Antibody Fv variants against a Saccharospirillum DUF2789 domain-containing protein

A helical phenylalanine, enclosed by the antibody's light-chain loops, marked the binding site on the target, a DUF2789 domain-containing protein from Saccharospirillum. Every structure and every effect on binding described here was computed, not measured.

Target sequence: MLTLQPDMKTLFEQLGLDSSPEAMEAFFGNHTLDPDEDVSEADFLSFEQRLTLARMRDEDAEWAEVVDTMETLLHKH

Starting Fv: VH: QVQLVQSGAEVKKPGASVKVSCKGSGYTSTNYFIHWVRQAPGQRLEWIGEIDAFWGTTYYNQKFKGRVTLTVDISASTAYMELSSLRSEDTAVYYCARSDITSPDGGPRWVWGQGTLVTVSS VL: DVVMTQSPLSLPVTPGEPASISCRSSQSNLNKRRLIQLNWYLQKPGQSPQLLIYGVSNRYSGVPDRFSGSGSGTDFTLKISRVEAEDVGVYYCMQYSRYTSTFGQGTKVEIK

Binder residues carry the prefix H: (heavy chain) or L: (light chain), and target residues carry none. Numbering is sequential along each chain. The phenylalanine, F47, formed a hydrophobic patch with L51, bordered by the acidic E41, E48, D58 and E59 and the basic R50 and R55.

(1) L:L35Y replaced a CDR-L1 leucine that rested against S40, F47, R50 and L51. According to the model, the mutation likely diminished binding. The mutant could not be placed reliably on the target, so a poor fit of the larger ring was only a conjecture.

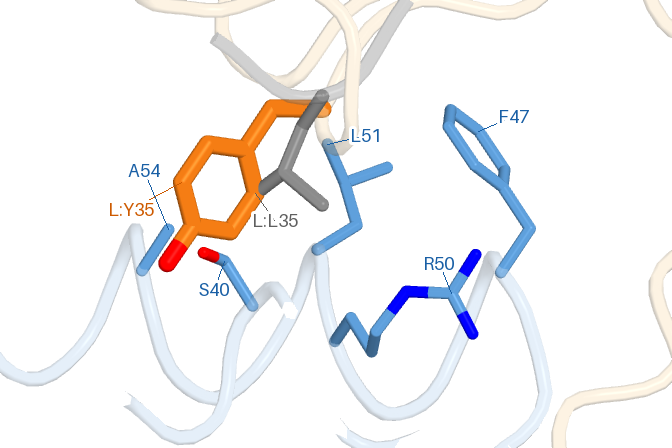
L:L35Y near S40, F47, R50 and L51, with the old side chain in gray, the new one in orange and target residues in blue. Only one of the repeated predictions is pictured each time, with dashes for its possible hydrogen bonds; the text follows the consensus of the predictions, so the two can differ.

(2) L:L35K put lysine in place of the same leucine on the F47 and L51 patch. This mutant was a far weaker predicted hit than the starting design. No dependable pose emerged, but burying a charge against hydrophobic side chains would plausibly be costly.

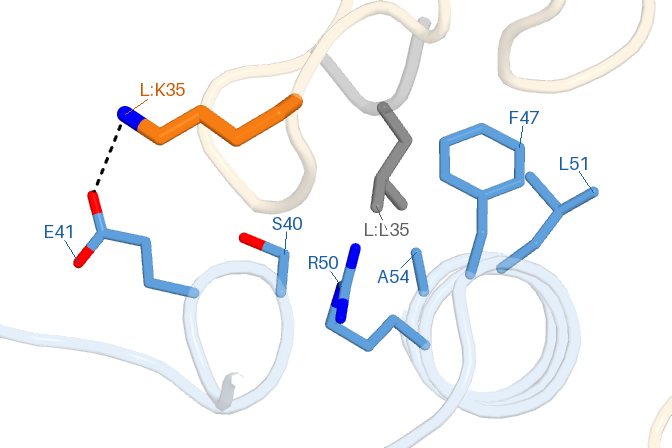
L:L35K with target residues S40, E41, F47, R50 and L51.

(3) H:N31L altered a CDR-H1 asparagine that lay against Q14 and hydrogen-bonded to the backbone of E13 and Q14. Swapping in leucine was predicted to leave an equally good binder, and the mutation was not kept. The Fv adopted a different pose, with the leucine against M24, E25 and F28, so the tie said little about tolerance for leucine at the original site.

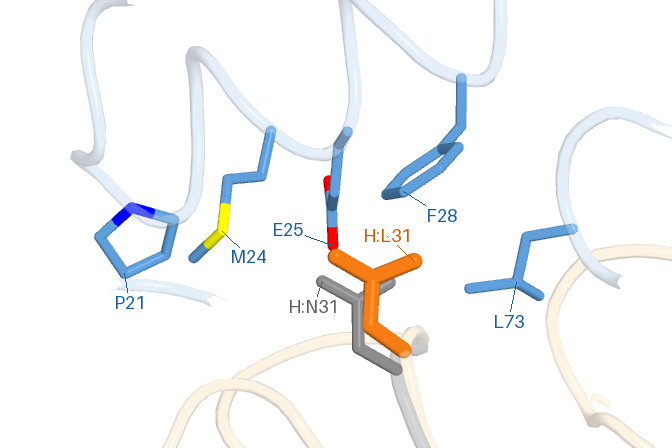
H:N31L near M24, E25 and F28, with the old binder laid onto the new pose.

(4) H:D100R reversed the charge of a CDR-H3 aspartate that only grazed E48. The model indicated that this likely diminished binding greatly. No trustworthy pose was available to explain the loss. Although arginine might seem a natural partner for E48, the aspartate may have been needed to shape its own loop.

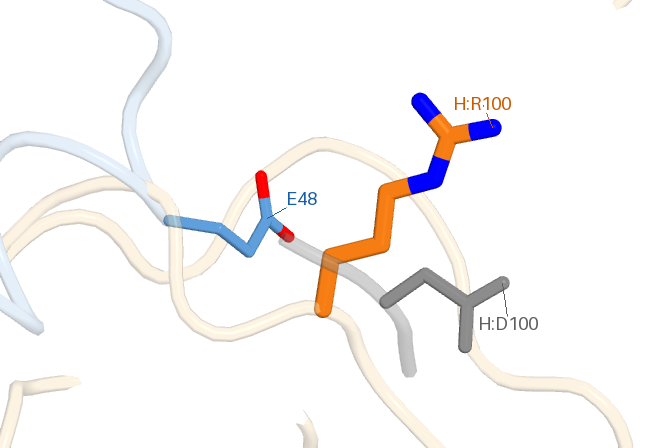
H:D100R beside E48, with the mutant laid onto the earlier design's pose.

(5) H:G56V added a side chain at a CDR-H2 glycine that had no persistent contact with the target. The mutant was a stronger predicted hit than the starting design and became the best design so far. Valine made no lasting contact either, so any benefit was presumably indirect, perhaps a stiffer loop.

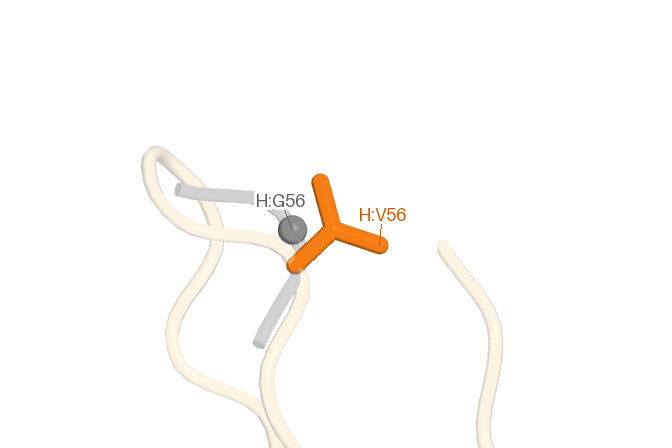
H:G56V, with no target residue close enough to be drawn.

(6) L:Y99R replaced a CDR-L3 tyrosine that hydrogen-bonded to D58. The swap was expected to leave binding about level with the best design so far, and tyrosine stayed. Arginine formed a salt bridge with D58, apparently exchanging one polar contact for another of similar worth.

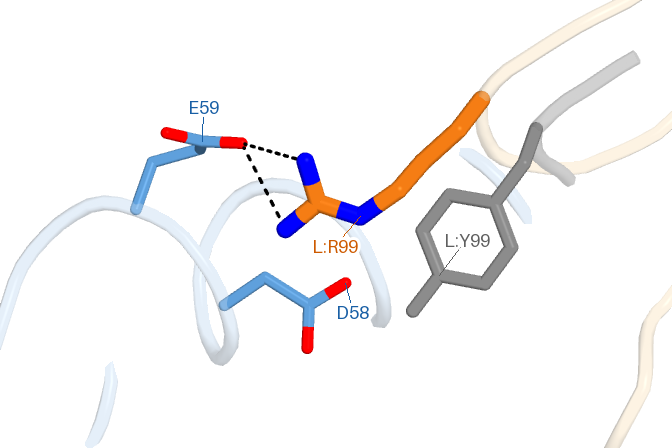
L:Y99R with target residues D58 and E59.

(7) H:F54M changed a CDR-H2 phenylalanine that, in the best design so far, leaned on target residue L2. By the model's account, it likely had no effect on binding, and it was set aside. Methionine lay against Q14 instead, suggesting that this position did not require an aromatic ring.

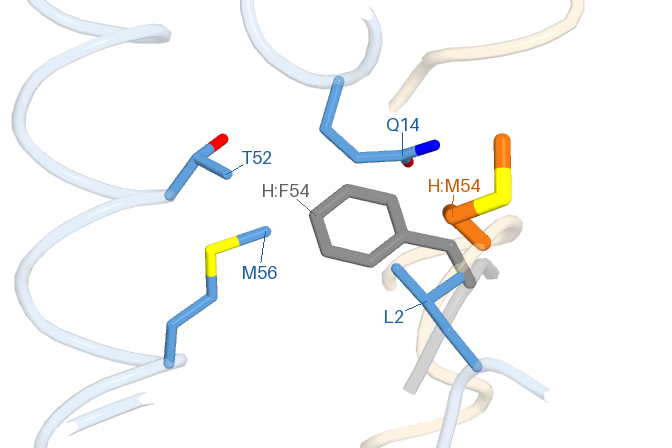
H:F54M with target residues L2, Q14, T52 and M56.

(8) L:Q37R replaced a CDR-L1 glutamine that sat against F47. The mutant was a weaker predicted hit than the best design so far. Arginine kept the F47 contact and added a salt bridge with E48, while H:F54 lost touch with target residue L2. The new ion pair may not have repaid the cost of fitting a longer, charged group beside the hydrophobic patch.

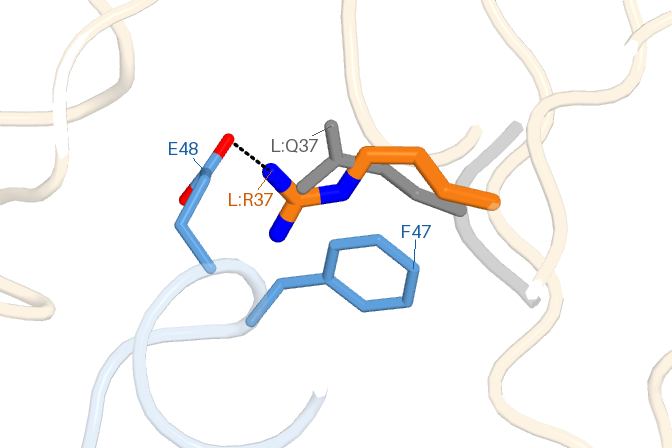
L:Q37R with target residues F47 and E48.

(9) L:R98F removed a CDR-L3 arginine that touched L51 and A54, formed a salt bridge with D58 and made a backbone hydrogen bond to R55. Swapping in phenylalanine was predicted to leave a weaker binder. The ring spread across L51, A54, R55 and D58, the backbone bond persisted, and H:I101 gained a backbone hydrogen bond to S46. However, the salt bridge was gone, and L:R33 lost its hydrogen bond to the D36 backbone and its packing against D38 and E41. Those losses seemingly outweighed the gains.

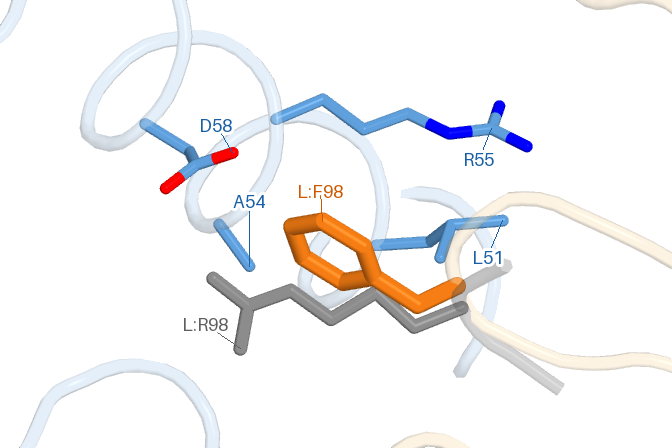
L:R98F with target residues L51, A54, R55 and D58.

(10) L:R98Y exchanged the same arginine, the partner of D58, for tyrosine. From what the model showed, this likely diminished binding. Tyrosine covered the same residues as phenylalanine and hydrogen-bonded to D58, but L:R33 lost its packing and salt bridge with D38. Both aromatic rings thus appeared to unsettle the neighbouring CDR-L1 loop.

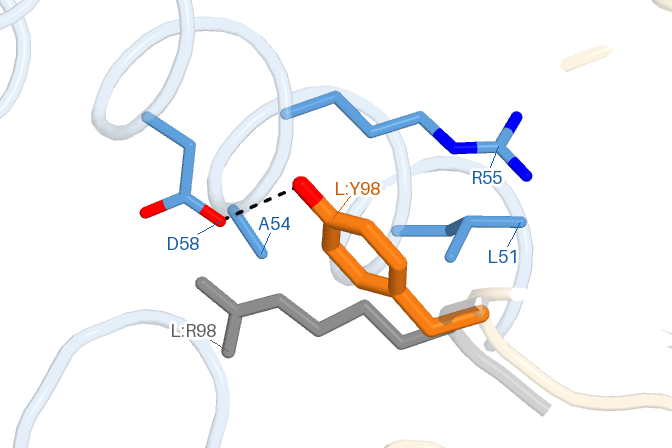
L:R98Y with target residues L51, A54, R55 and D58.

(11) L:R98L substituted leucine for that arginine beside L51, A54, R55 and D58. The mutant was a stronger predicted hit than the best design so far, and the mutation was carried forward with H:G56V. Leucine retained the L51 contact and the backbone bond to R55, H:Y59 gained packing against E59, and L:R33 lost nothing. The D58 salt bridge was evidently dispensable, and a compact aliphatic group probably covered L51 without the disturbance that accompanied the rings.

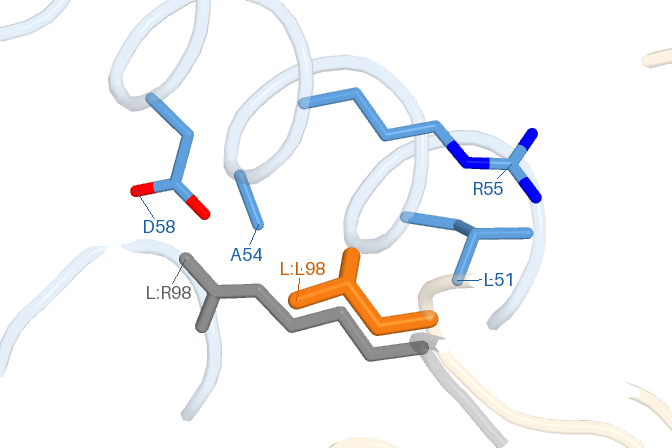
L:R98L with target residues L51, A54, R55 and D58.

(12) H:W55S replaced a CDR-H2 tryptophan that lay against M56 and W63. Introducing serine was predicted to leave an equally good binder, and the mutation was not adopted. Serine merely brushed M1 and Q14, which implied that the tryptophan's contacts had contributed little despite its size.

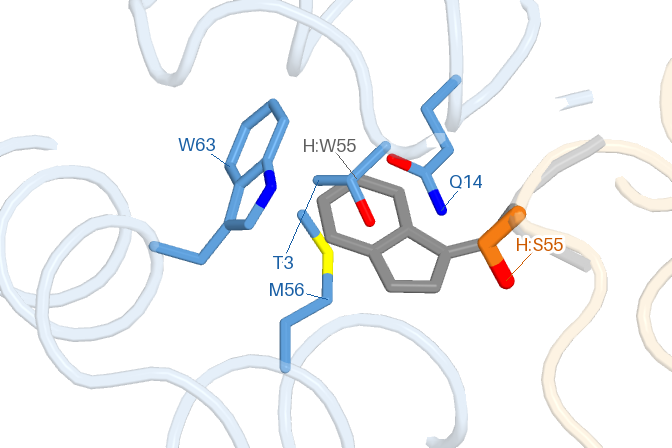
H:W55S with target residues T3, Q14, M56 and W63.

(13) L:L35S shortened the leucine lodged among S40, F47, R50 and L51. In the model, the mutation likely diminished binding. Serine scarcely reached F47 and L51, and L:R33 let go of D36 and D38. New contacts of H:W55 with target residue L4 and of L:R34 with E41 did not compensate. The leucine probably both filled the patch and steadied its loop.

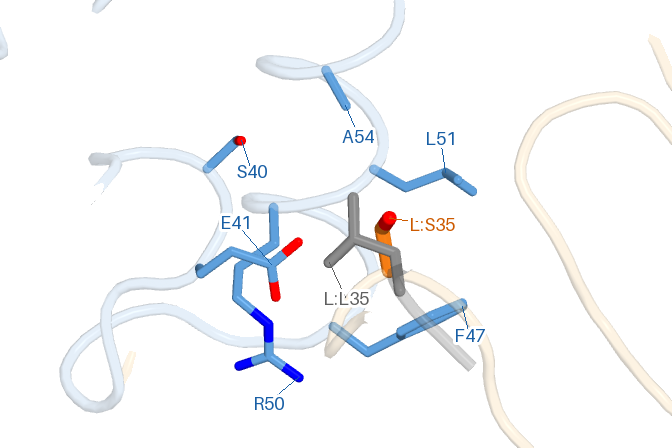
L:L35S with target residues S40, F47, R50 and L51.

(14) H:Y59M replaced a CDR-H2 tyrosine that lay along R55 and E59 and hydrogen-bonded to the latter. The mutant was a weaker computed hit than the best design so far. Methionine held on to R55 but not E59, and L:R33 no longer packed against D38 or E41. A side chain without the hydroxyl-bearing ring apparently did only part of the job.

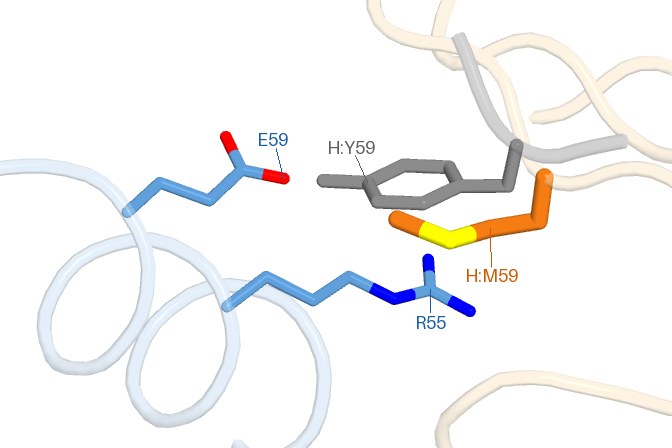
H:Y59M with target residues R55 and E59.

(15) L:L35Y was tested again, now alongside H:G56V and L:R98L, where the leucine still touched S40, F47, R50 and L51. The swap was expected to leave a weaker binder. Tyrosine met S40, R50 and A54 but missed F47 and L51, and L:R33 lost its hold on D36 and E41. Together with the lysine and serine mutants, this suggested that the site called for both the size and the nonpolar character of leucine.

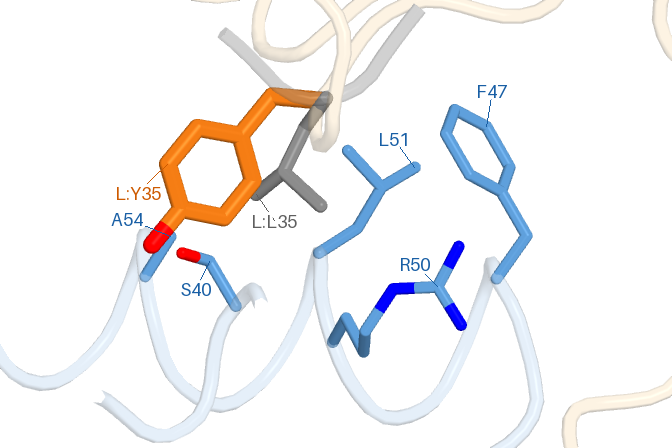
L:L35Y with target residues S40, F47, R50, L51 and A54.

(16) H:Y59R placed arginine where tyrosine spanned R55 and E59. The model suggested that this likely diminished binding. Arginine formed a salt bridge with E59 but also lay against R55, bringing like charges together. Tyrosine probably surpassed both arginine and methionine because it could bond to the acid while presenting a neutral ring to the base.

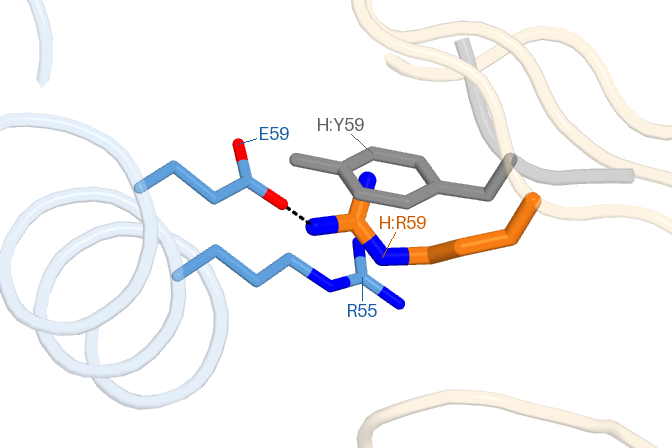
H:Y59R with target residues R55 and E59.

(17) H:S103Y enlarged a CDR-H3 serine that made only glancing contact with S46 and Q49. The mutant was a stronger predicted hit than the best design so far and was kept. Tyrosine settled against S46 and E48 and hydrogen-bonded to E48. The backbone hydrogen bond to S46 passed from H:T102 to H:I101, H:T102 reached G16, and H:P104 left F44 and L45. The gain likely came from filling a loosely occupied space with a ring that also offered a donor to the acid.

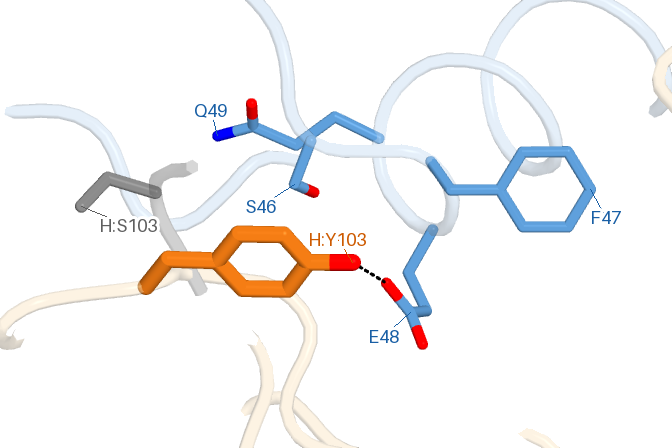
H:S103Y with target residues S46, F47, E48 and Q49.

The best design overall combined H:G56V, L:R98L and H:S103Y. It was predicted to bind far better than the starting design, and its interface was modelled with confidence.

Final Fv: VH: QVQLVQSGAEVKKPGASVKVSCKGSGYTSTNYFIHWVRQAPGQRLEWIGEIDAFWVTTYYNQKFKGRVTLTVDISASTAYMELSSLRSEDTAVYYCARSDITYPDGGPRWVWGQGTLVTVSS VL: DVVMTQSPLSLPVTPGEPASISCRSSQSNLNKRRLIQLNWYLQKPGQSPQLLIYGVSNRYSGVPDRFSGSGSGTDFTLKISRVEAEDVGVYYCMQYSLYTSTFGQGTKVEIK

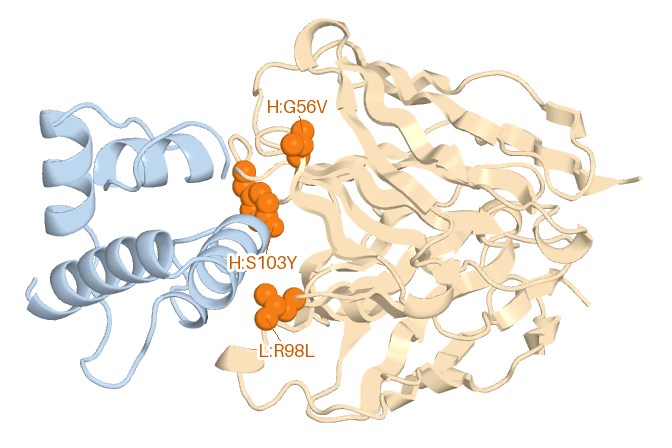
The whole final complex, with the target in pale blue, the binder in pale orange and the side chains that differ from the start as orange spheres.

Taken together, the predictions favored close, uncharged coverage of F47 and L51, with leucine at L:35 and L:98, supported by L:Q37 and L:Y96. Around this patch they favored tyrosines that both packed and hydrogen-bonded, H:Y59 at R55 and E59, and H:Y103 at S46 and E48. Valine was preferred to glycine at H:56, although contacts did not explain why. The final interface also included L:R33 at D36, D38 and E41, H:E50 at R55, and H:I101 at L15, E48 and Q49. None of these binder residues was mutated, but lost L:R33 contacts repeatedly accompanied weaker predicted binding. H:54, H:55 and L:99 tolerated the single replacement tried at each.

The predictions disfavored lysine, serine or tyrosine at L:35, aromatic rings at L:98 and methionine at H:59. Despite the site's many acids, they also disfavored arginine at L:37, H:59 and H:100, even where it formed a new salt bridge.